# Designing a minibinder for a DinB-like domain-containing protein

The target is a DinB-like domain-containing protein from an Acidobacteriota bacterium.

Target sequence: MEAACSLERLPGIGLLEQTPMILEKLLLAVPPEMLEWKPSTERWSVSEVLGHLAETEETFRERTRRMIEEDLPFLESYDQNASHAAGNYSGRPAREQLKRFCHKRDRALAWLRYLPAGVATRTGRHAELGQITVGELMNEWAFHDLGHIRQIAELYRARAFYPEMGAFQRYYTVRP

Starting binder sequence: SLDRFKSWPDFFDRLSDGIYENLPDVSEYRELSRAAERIVRERWAGSLEDILQALRDYGEDRYGDDFLNALRDYLRR

Predicted complex (target, then binder):
Amino acid sequence: MEAACSLERLPGIGLLEQTPMILEKLLLAVPPEMLEWKPSTERWSVSEVLGHLAETEETFRERTRRMIEEDLPFLESYDQNASHAAGNYSGRPAREQLKRFCHKRDRALAWLRYLPAGVATRTGRHAELGQITVGELMNEWAFHDLGHIRQIAELYRARAFYPEMGAFQRYYTVRP
Amino acid sequence: SLDRFKSWPDFFDRLSDGIYENLPDVSEYRELSRAAERIVRERWAGSLEDILQALRDYGEDRYGDDFLNALRDYLRR
């Protein structure tokens, strides 16, 4: 019976459902050239943040799947998997990266909504953190979304608005 | 035709890939993708053609035979 999960939802899913719309609205709020600006060669543009979000979808979904389907799976650290992907997103338009992210998120959400009640208590063994639960991973997933939304907001603050604030600049520090 | 998919999210993964490949605009893609998830979930007990007809009905005249045939071809891969 599939109806058992309709009475409760996995932690974080409420934010995960909203992130695609939030990002789409943010992209509409500034000129397109703002989306490719980089604070330095070591710092990401909006487009690169979106590419990172699209890439990490795979990691979050696969970890969740393994914790649900396997018995106490060993979960590798993310930094080892992410380092190969992070350098490959420069040069793609932000709207293309958003579309990639939205595609992966929509598929993940359909699957997460299908899952039976109680999967939040399933566990795995993280290489660095020890035992973790699906519930904790779901909270991390939402927390990660918000972290990158904040990062995009700081890019906007630093590039689009702070330079034009005149005397008000004295009240603020920007850290893109 | 739906028999080859183990669950409705599994089918939705494949349908979503087809929509992704055939709608280049992110806003239009997002609109249809969200509707498609609801349609698949609601009509999973029916047939592929029931789902495709519901997509056509949702889009009114925006998604005609060429688009739906592209989805059918994608789903066969």
């Amino acid at each position: 019976m599939e109806a058992a999960c309709s009475l409760e939802r996995l932690p974080g899913i409420g934010l995960l459902e909203q992130t695609p719309m939030i990002l789409e609205k943010l992209l509409l709020a500034v000129p397109p050239e703002m989306l490719e600006w980089k604070p330095s060669t070591e710092r990401w543009s909006v487009s690169e943040v979106l590419g990172h979000l699209a890439e990490t979808e795979e990691t979050f979904r696969e970890r969740t799947r393994r914790m649900i389907e396997e018995d106490l799976p060993f979960l590798e650290s993310y930094d080892q998997n992410a380092s190969h992907a992070a350098g490959n997103y420069s040069g793609r338009p932000a709207r293309e990266q958003l579309k990639r992210f939205c595609h992966k998120r929509d598929r993940a959400l359909a699957w997460l909504r299908y899952l039976p009640a109680g999967v939040a208590t399933r566990t795995g063994r993280h290489a660095e953190l020890g035992q973790i639960t699906v519930g904790e991973l779901m909270n991390e997933w939402a927390f990660h979304d918000l972290g990158h939304i904040r990062q995009i907001a700081e890019l906007y603050r630093a590039r689009a608005f702070y330079p034009e604030m005149g005397a008000f600049q004295r009240y603020y520090t920007v850290r893109p | 035709s739906l028999d080859r998919f183990k669950s409705w999210p599994d089918f939705f993964d494949r349908l979503s890939d087809g929509i992704y490949e055939n709608l280049p605009d992110v806003s239009e893609y997002r609109e249809l993708s969200r509707a498609a998830e609801r349609i698949v979930r609601e009509r999973w007990a029916g047939s592929l053609e029931d789902i495709l007809q519901a997509l056509r009905d949702y889009g009114e005249d925006r998604y005609g035979d060429d688009f739906l045939n592209a989805l059918r071809d994608y789903l066969r891969r």

All structures and outcomes here are a structural model's predictions, and none has been checked by experiment.

## 1. Position 41

With the starting binder as the baseline, does replacing R with F at position 41 gain or lose affinity? It is predicted to lose a great deal, and the mutant finds no reliable binding pose.

The binder's R41, in helix 2, has no steady target contact, so the interface does not explain the loss. Its charge may matter to the binder's own structure.

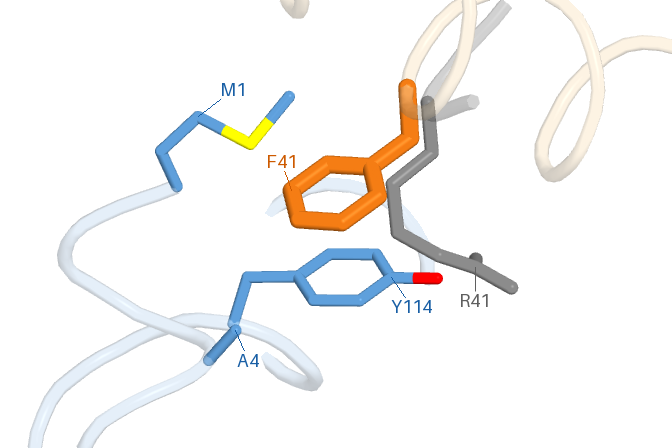
R to F at position 41 near target M1, A4 and Y114, with the old side chain gray, the new one orange and target residues blue. In every panel, a dashed line is a polar contact in that particular model; the discussion ignores those that don't recur across predictions.

## 2. Positions 16 and 20

Are S to W at position 16 and Y to W at position 20 an improvement or a regression? A large predicted regression, with no convincing pose.

In helix 1, the binder's S16 rests against target R107, while its Y20 lies on target K99, R100 and H103 and makes a backbone hydrogen bond to K99. Tryptophan may be too bulky at either site.

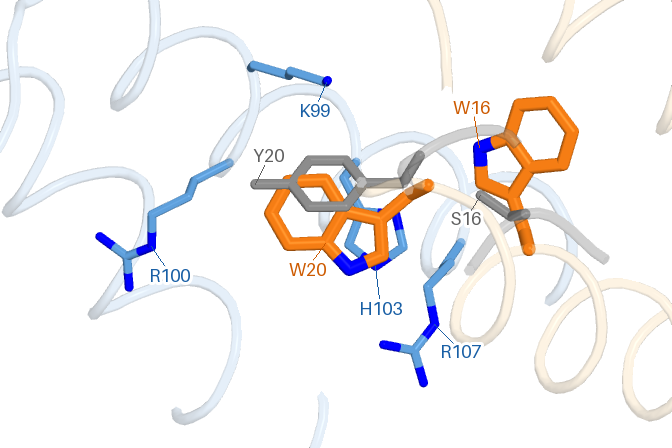
S to W at position 16 and Y to W at position 20, with target K99, R100, H103 and R107.

## 3. Positions 12 and 29

Would F to I at position 12 and Y to R at position 29 make the binder better? Probably not; it looks far worse, and the model cannot place it confidently.

The binder's F12 covers target A110, and its Y29, in helix 2, lies across target K99, C102 and H103. Both rings disappear, and arginine brings positive charge toward an already basic surface. Either replacement could be responsible.

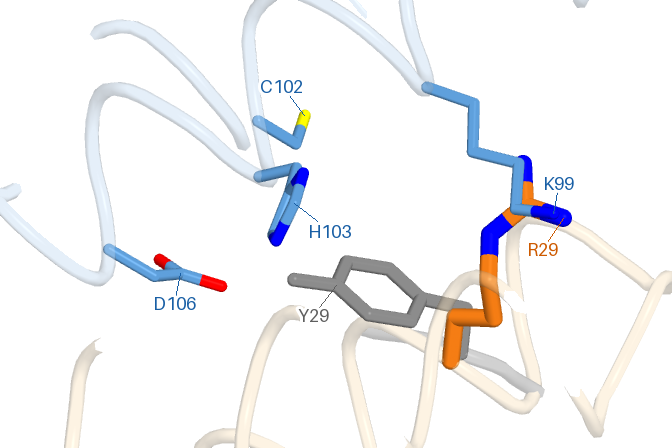
Y to R at position 29, laid onto the baseline's pose, with target K99, C102, H103 and D106.

## 4. Position 9

Does P to E at position 9 raise or lower affinity? Predicted affinity falls sharply, and no dependable pose emerges.

The binder's P9, early in helix 1, nestles against target A110, W111 and Y114. This largely nonpolar patch likely suits proline's compact ring better than a charged group that prefers water.

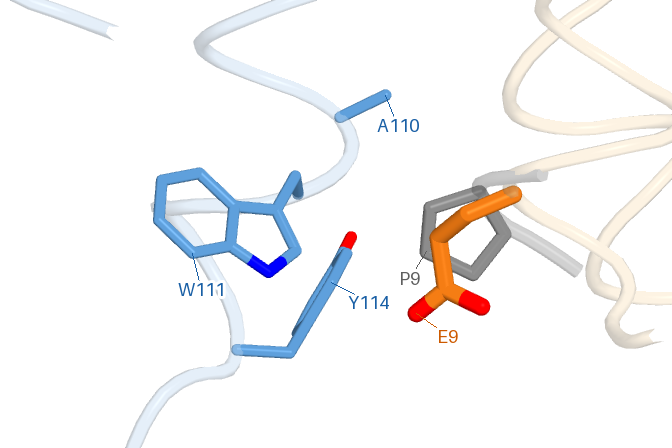
P to E at position 9, with target A110, W111 and Y114.

## 5. Positions 12 and 29

Do F to R at position 12 and Y to K at position 29 improve binding or set it back? The model predicts a severe setback, with no settled pose.

The binder again gives up its rings over target A110 and the K99 to H103 stretch. Repulsion from the target's basic residues is plausible, though the two replacements cannot be judged separately.

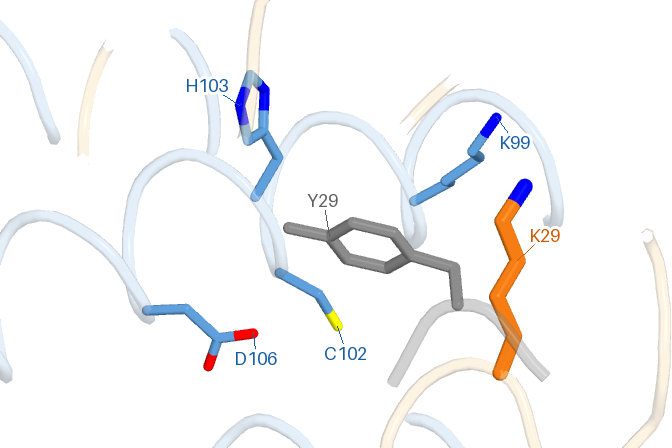
Y to K at position 29, laid onto the baseline's pose, with target K99, C102, H103 and D106.

## 6. Position 30

Would R to E at position 30 help? Probably not; the mutant is predicted to be far worse and lacks a trustworthy pose.

The binder's R30, in helix 2, touches target P20 and C102 and forms salt bridges with target E24 and D106. Reversing its charge presumably turns that attraction into repulsion.

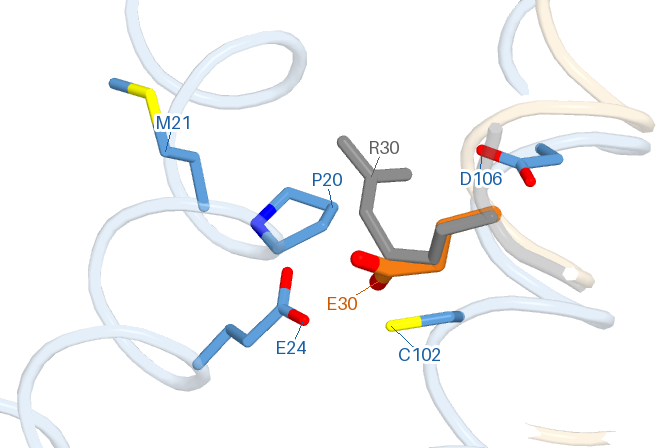
R to E at position 30, laid onto the baseline's pose, with target P20, M21, E24, C102 and D106.

## 7. Positions 8 and 12

Do W to P at position 8 and F to Y at position 12 gain or lose affinity? Neither; predicted affinity is about the same, and the baseline stays.

The binder's P8 keeps tryptophan's contact with target Y114 but no longer reaches A110. Its Y12 stays on target A110 and adds R107, while its S7 leaves target Y114. Gains and losses may cancel.

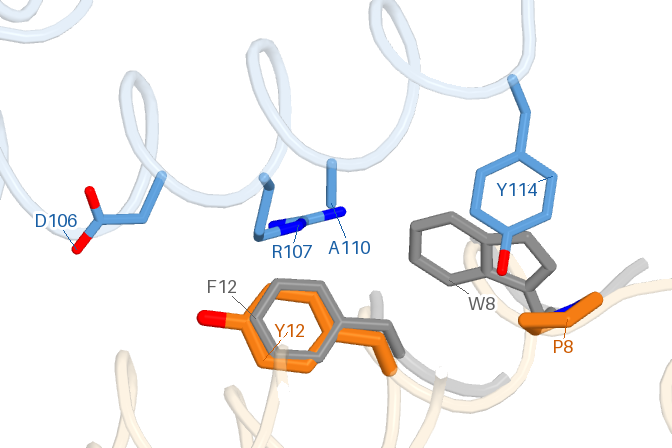
W to P at position 8 and F to Y at position 12, with target D106, R107, A110 and Y114.

## 8. Positions 9 and 26

Are P to Q at position 9 and V to Y at position 26 an improvement or a regression? A regression, according to the model.

The binder's Q9 only grazes target A110, leaving W111 and Y114. In helix 2, its Y26 extends beyond valine's partners, target L98 and K99, to E24 and C102. Meanwhile, binder S27 loses its hydrogen bond to target E24 and binder Y29 leaves C102, suggesting that the larger ring crowds its neighbors.

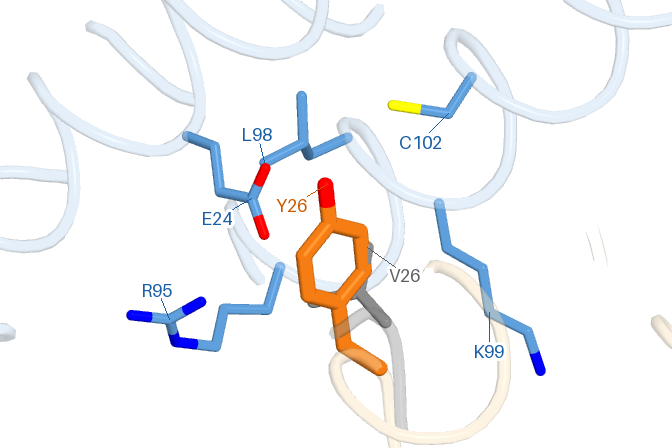
V to Y at position 26, with target E24, R95, L98, K99 and C102.

## 9. Position 26

Would V to E at position 26 make the binder better? Probably not; it looks much worse, with no reliable modelled pose.

The binder's V26 sits against target L98 and K99. Glutamate might seem a good partner for the lysine, but pressing a charge against leucine probably costs more than it returns.

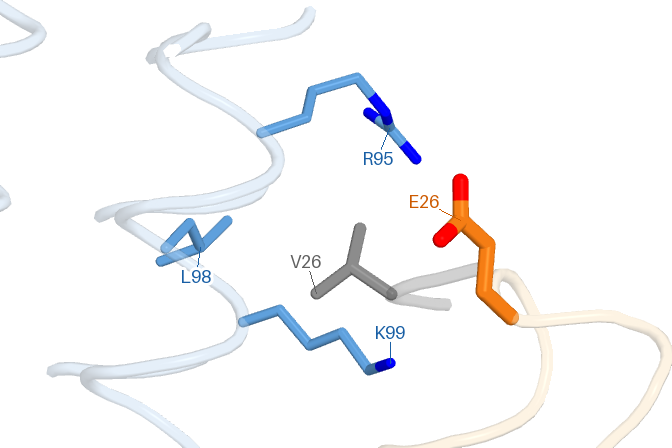
V to E at position 26, laid onto the baseline's pose, with target R95, L98 and K99.

## 10. Positions 25 and 27

Do D to K at position 25 and S to A at position 27 strengthen or weaken binding? They are expected to weaken it.

In the loop before helix 2, the binder's D25 forms a salt bridge with target R95, whereas K25 finds no steady partner. Alanine lacks the hydroxyl with which binder S27 bonds to target E24. Either loss could matter.

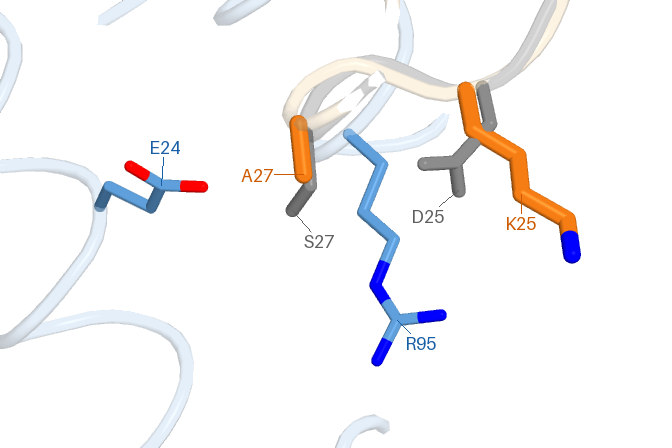
D to K at position 25 and S to A at position 27, with target E24 and R95.

## 11. Position 12

Is F to Y at position 12, alone, an improvement or a regression? A predicted improvement, and this mutant becomes the baseline.

The binder's Y12 covers target A110 just as phenylalanine does, so the contacts do not explain the gain. Its hydroxyl may suit the polar surroundings. The result also suggests that proline at position 8 offsets this benefit in mutant 7.

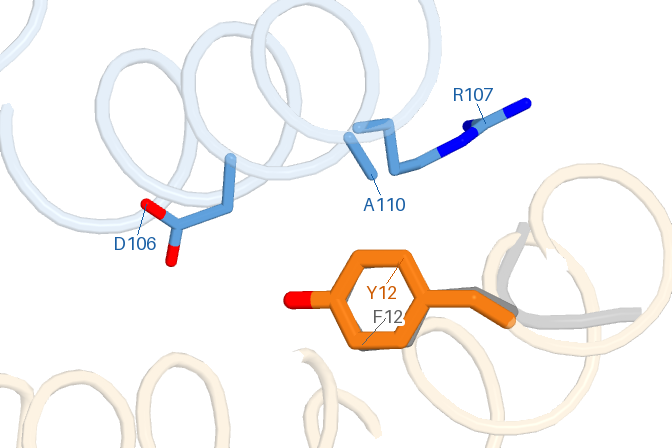
F to Y at position 12, with target D106, R107 and A110.

## 12. Position 41

Would R to F at position 41 help now that the binder carries Y12? Probably not; the prediction is far worse than the baseline.

The binder's F41 reaches target Y114, but its S7 and P9 both lose that residue. The new ring may displace helix 1, a cost that polar contacts gained by binder Y29 and R30 apparently do not repay.

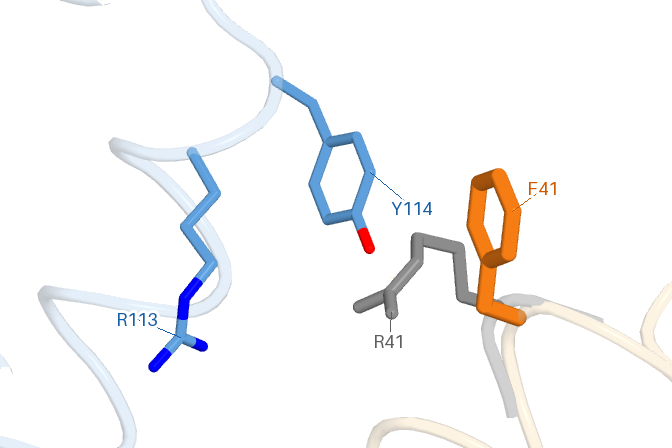
R to F at position 41, with target R113 and Y114.

## 13. Positions 24 and 26

Do P to Q at position 24 and V to M at position 26 gain or lose affinity? They bring a large predicted loss.

The binder's loop residue 24 only brushes target K99 in either form. Its M26 spreads onto target E24 and C102, while binder D25 and S27 lose their bonds to target R95 and E24. Crowding again seems plausible, although removing proline may also loosen the loop.

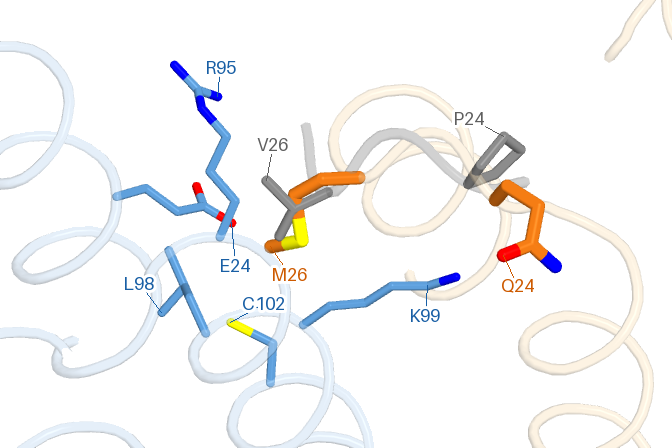
P to Q at position 24 and V to M at position 26, with target E24, R95, L98, K99 and C102.

## 14. Positions 8 and 9

Are W to P at position 8 and P to F at position 9 a step forward or back? A step back in predicted binding.

The binder's F9 covers target A110, W111 and Y114, but its P8 loses A110. Binder S7 also leaves target Y114, and binder D13 loses contacts with target R61 and R107. Moving the large ring along by one position may unsettle helix 1.

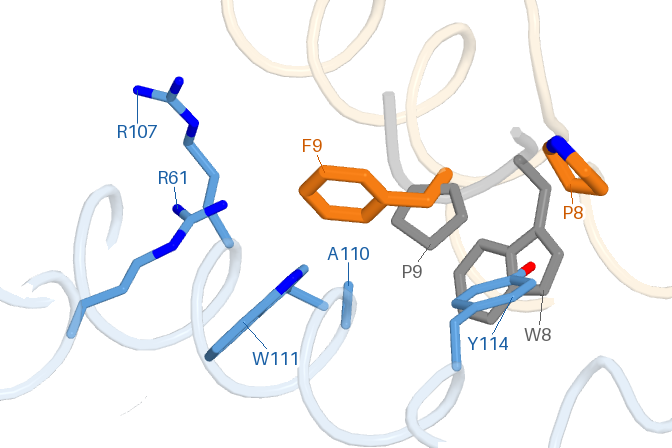
W to P at position 8 and P to F at position 9, with target R61, R107, A110, W111 and Y114.

## 15. Positions 13 and 23

Would D to A at position 13 and L to I at position 23 make the binder better? Probably, yes; the model favors this mutant, which becomes the baseline and keeps Y12.

The binder's A13 gives up salt bridges with target R61 and R107 but still rests on R107. In the loop, its I23 retains the backbone hydrogen bond to target K99. These contacts do not explain the gain. Alanine may stabilize helix 1, but neither replacement is tested alone.

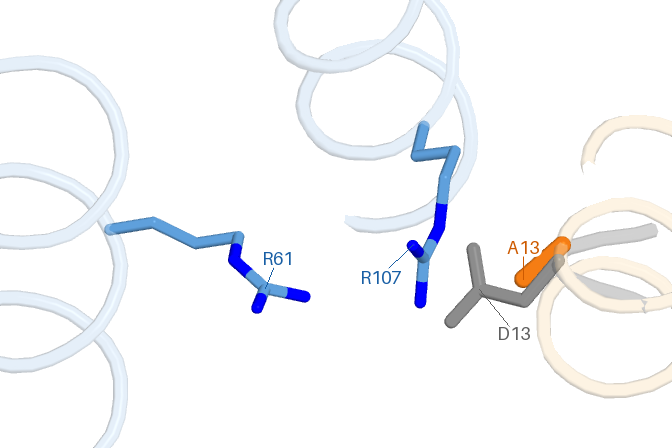
D to A at position 13, with target R61 and R107.

## 16. Positions 24 and 41

Do P to D at position 24 and R to F at position 41 raise or lower affinity? They lower the predicted affinity.

Like proline, the binder's D24 hardly meets target K99, so its charge earns no salt bridge. Its F41 now touches target M1. The contacts offer no clear cause, though every mutant with F41 fares poorly.

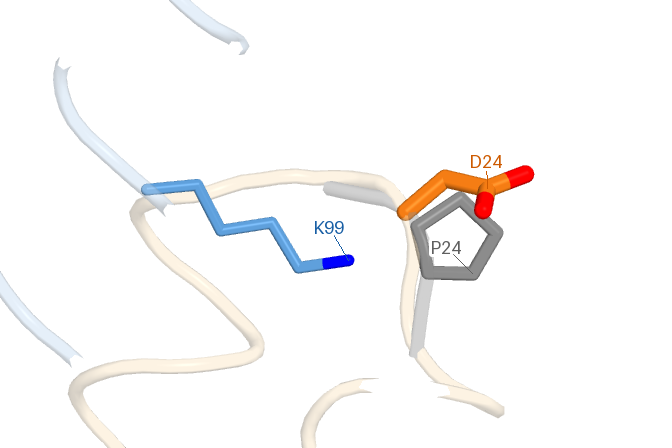
P to D at position 24, with target K99.

## 17. Positions 9 and 26

Are P to D at position 9 and V to Y at position 26 an improvement or a regression? A steep regression in the model.

The binder's D9 keeps target A110 and W111 but loses Y114. Its Y26 gains a hydrogen bond to target E24, while binder S27 loses its own and binder R30 leaves target P20. Both charge on the nonpolar patch and crowding may contribute.

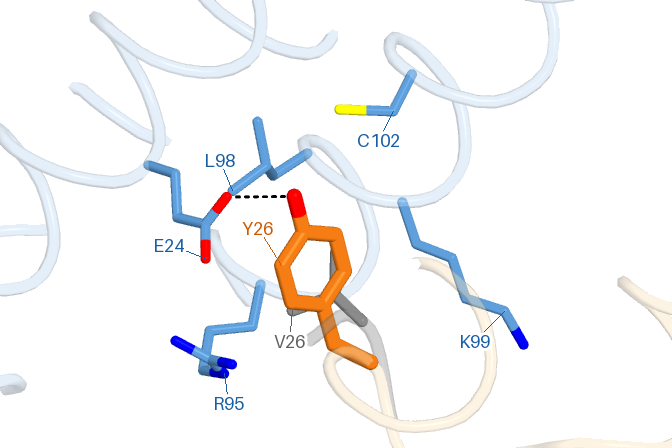
V to Y at position 26, with target E24, R95, L98, K99 and C102.

## 18. Positions 9 and 58

Would P to E at position 9 and Y to F at position 58 help? Probably not; predicted binding is far worse.

The binder's E9 only skims target A110, W111 and Y114, and binder S7, W8 and A13 also lose contacts. Position 58, in helix 3, has no steady target contact in either form. Glutamate is the likelier cause, since it is damaging alone in mutant 4.

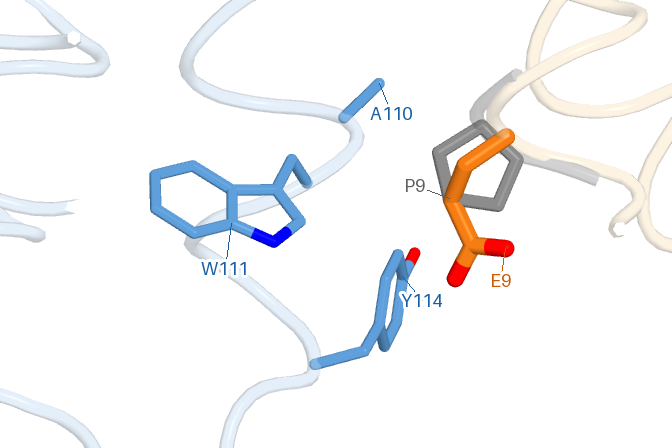
P to E at position 9, with target A110, W111 and Y114.

## What this target wants from a binder

The best design is mutant 15, predicted to bind far better than the start, with a confidently modelled interface. It carries F to Y at position 12, D to A at position 13 and L to I at position 23.

Final binder sequence: SLDRFKSWPDFYARLSDGIYENIPDVSEYRELSRAAERIVRERWAGSLEDILQALRDYGEDRYGDDFLNALRDYLRR

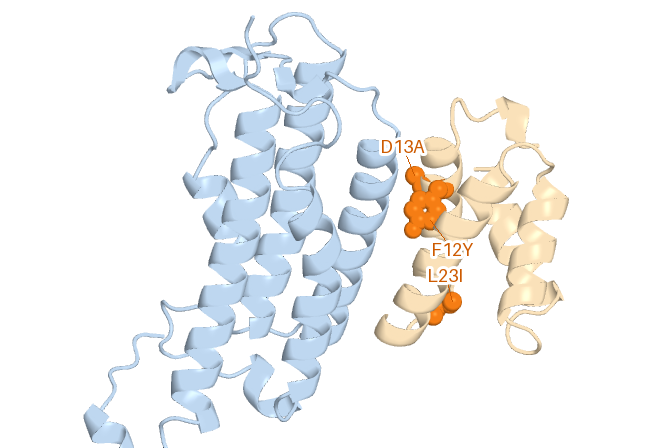
The final complex, with the target pale blue, the binder pale orange and side chains that differ from the start as orange spheres.

In binder helix 1, the predictions favor W8 and compact P9 against the target's nonpolar patch of A110, W111 and Y114, with tyrosine at position 12 over target D106 and A110. A small alanine at position 13 works alongside I23, while binder D17 still pairs with target R107. Further along, they favor keeping the binder's aromatic Y20 and Y29 around target K99 and H103, and its small, nonpolar V26 against target L98.

Complementary polar groups complete the modelled interface: binder D25 meets target R95, and binder S27 and R30 meet target E24. Binder S33 and E37, never varied, meet target D106 and R113.

The predictions disfavor acidic side chains at binder positions 9, 26 and 30, and phenylalanine at 41. Paired replacements also argue, less directly, against extra bulk at 16, 20 and 26, positive charge at 12, 25 and 29, and losing proline at 24. Here a side chain that touches more of the target often comes with lost contacts among its neighbors.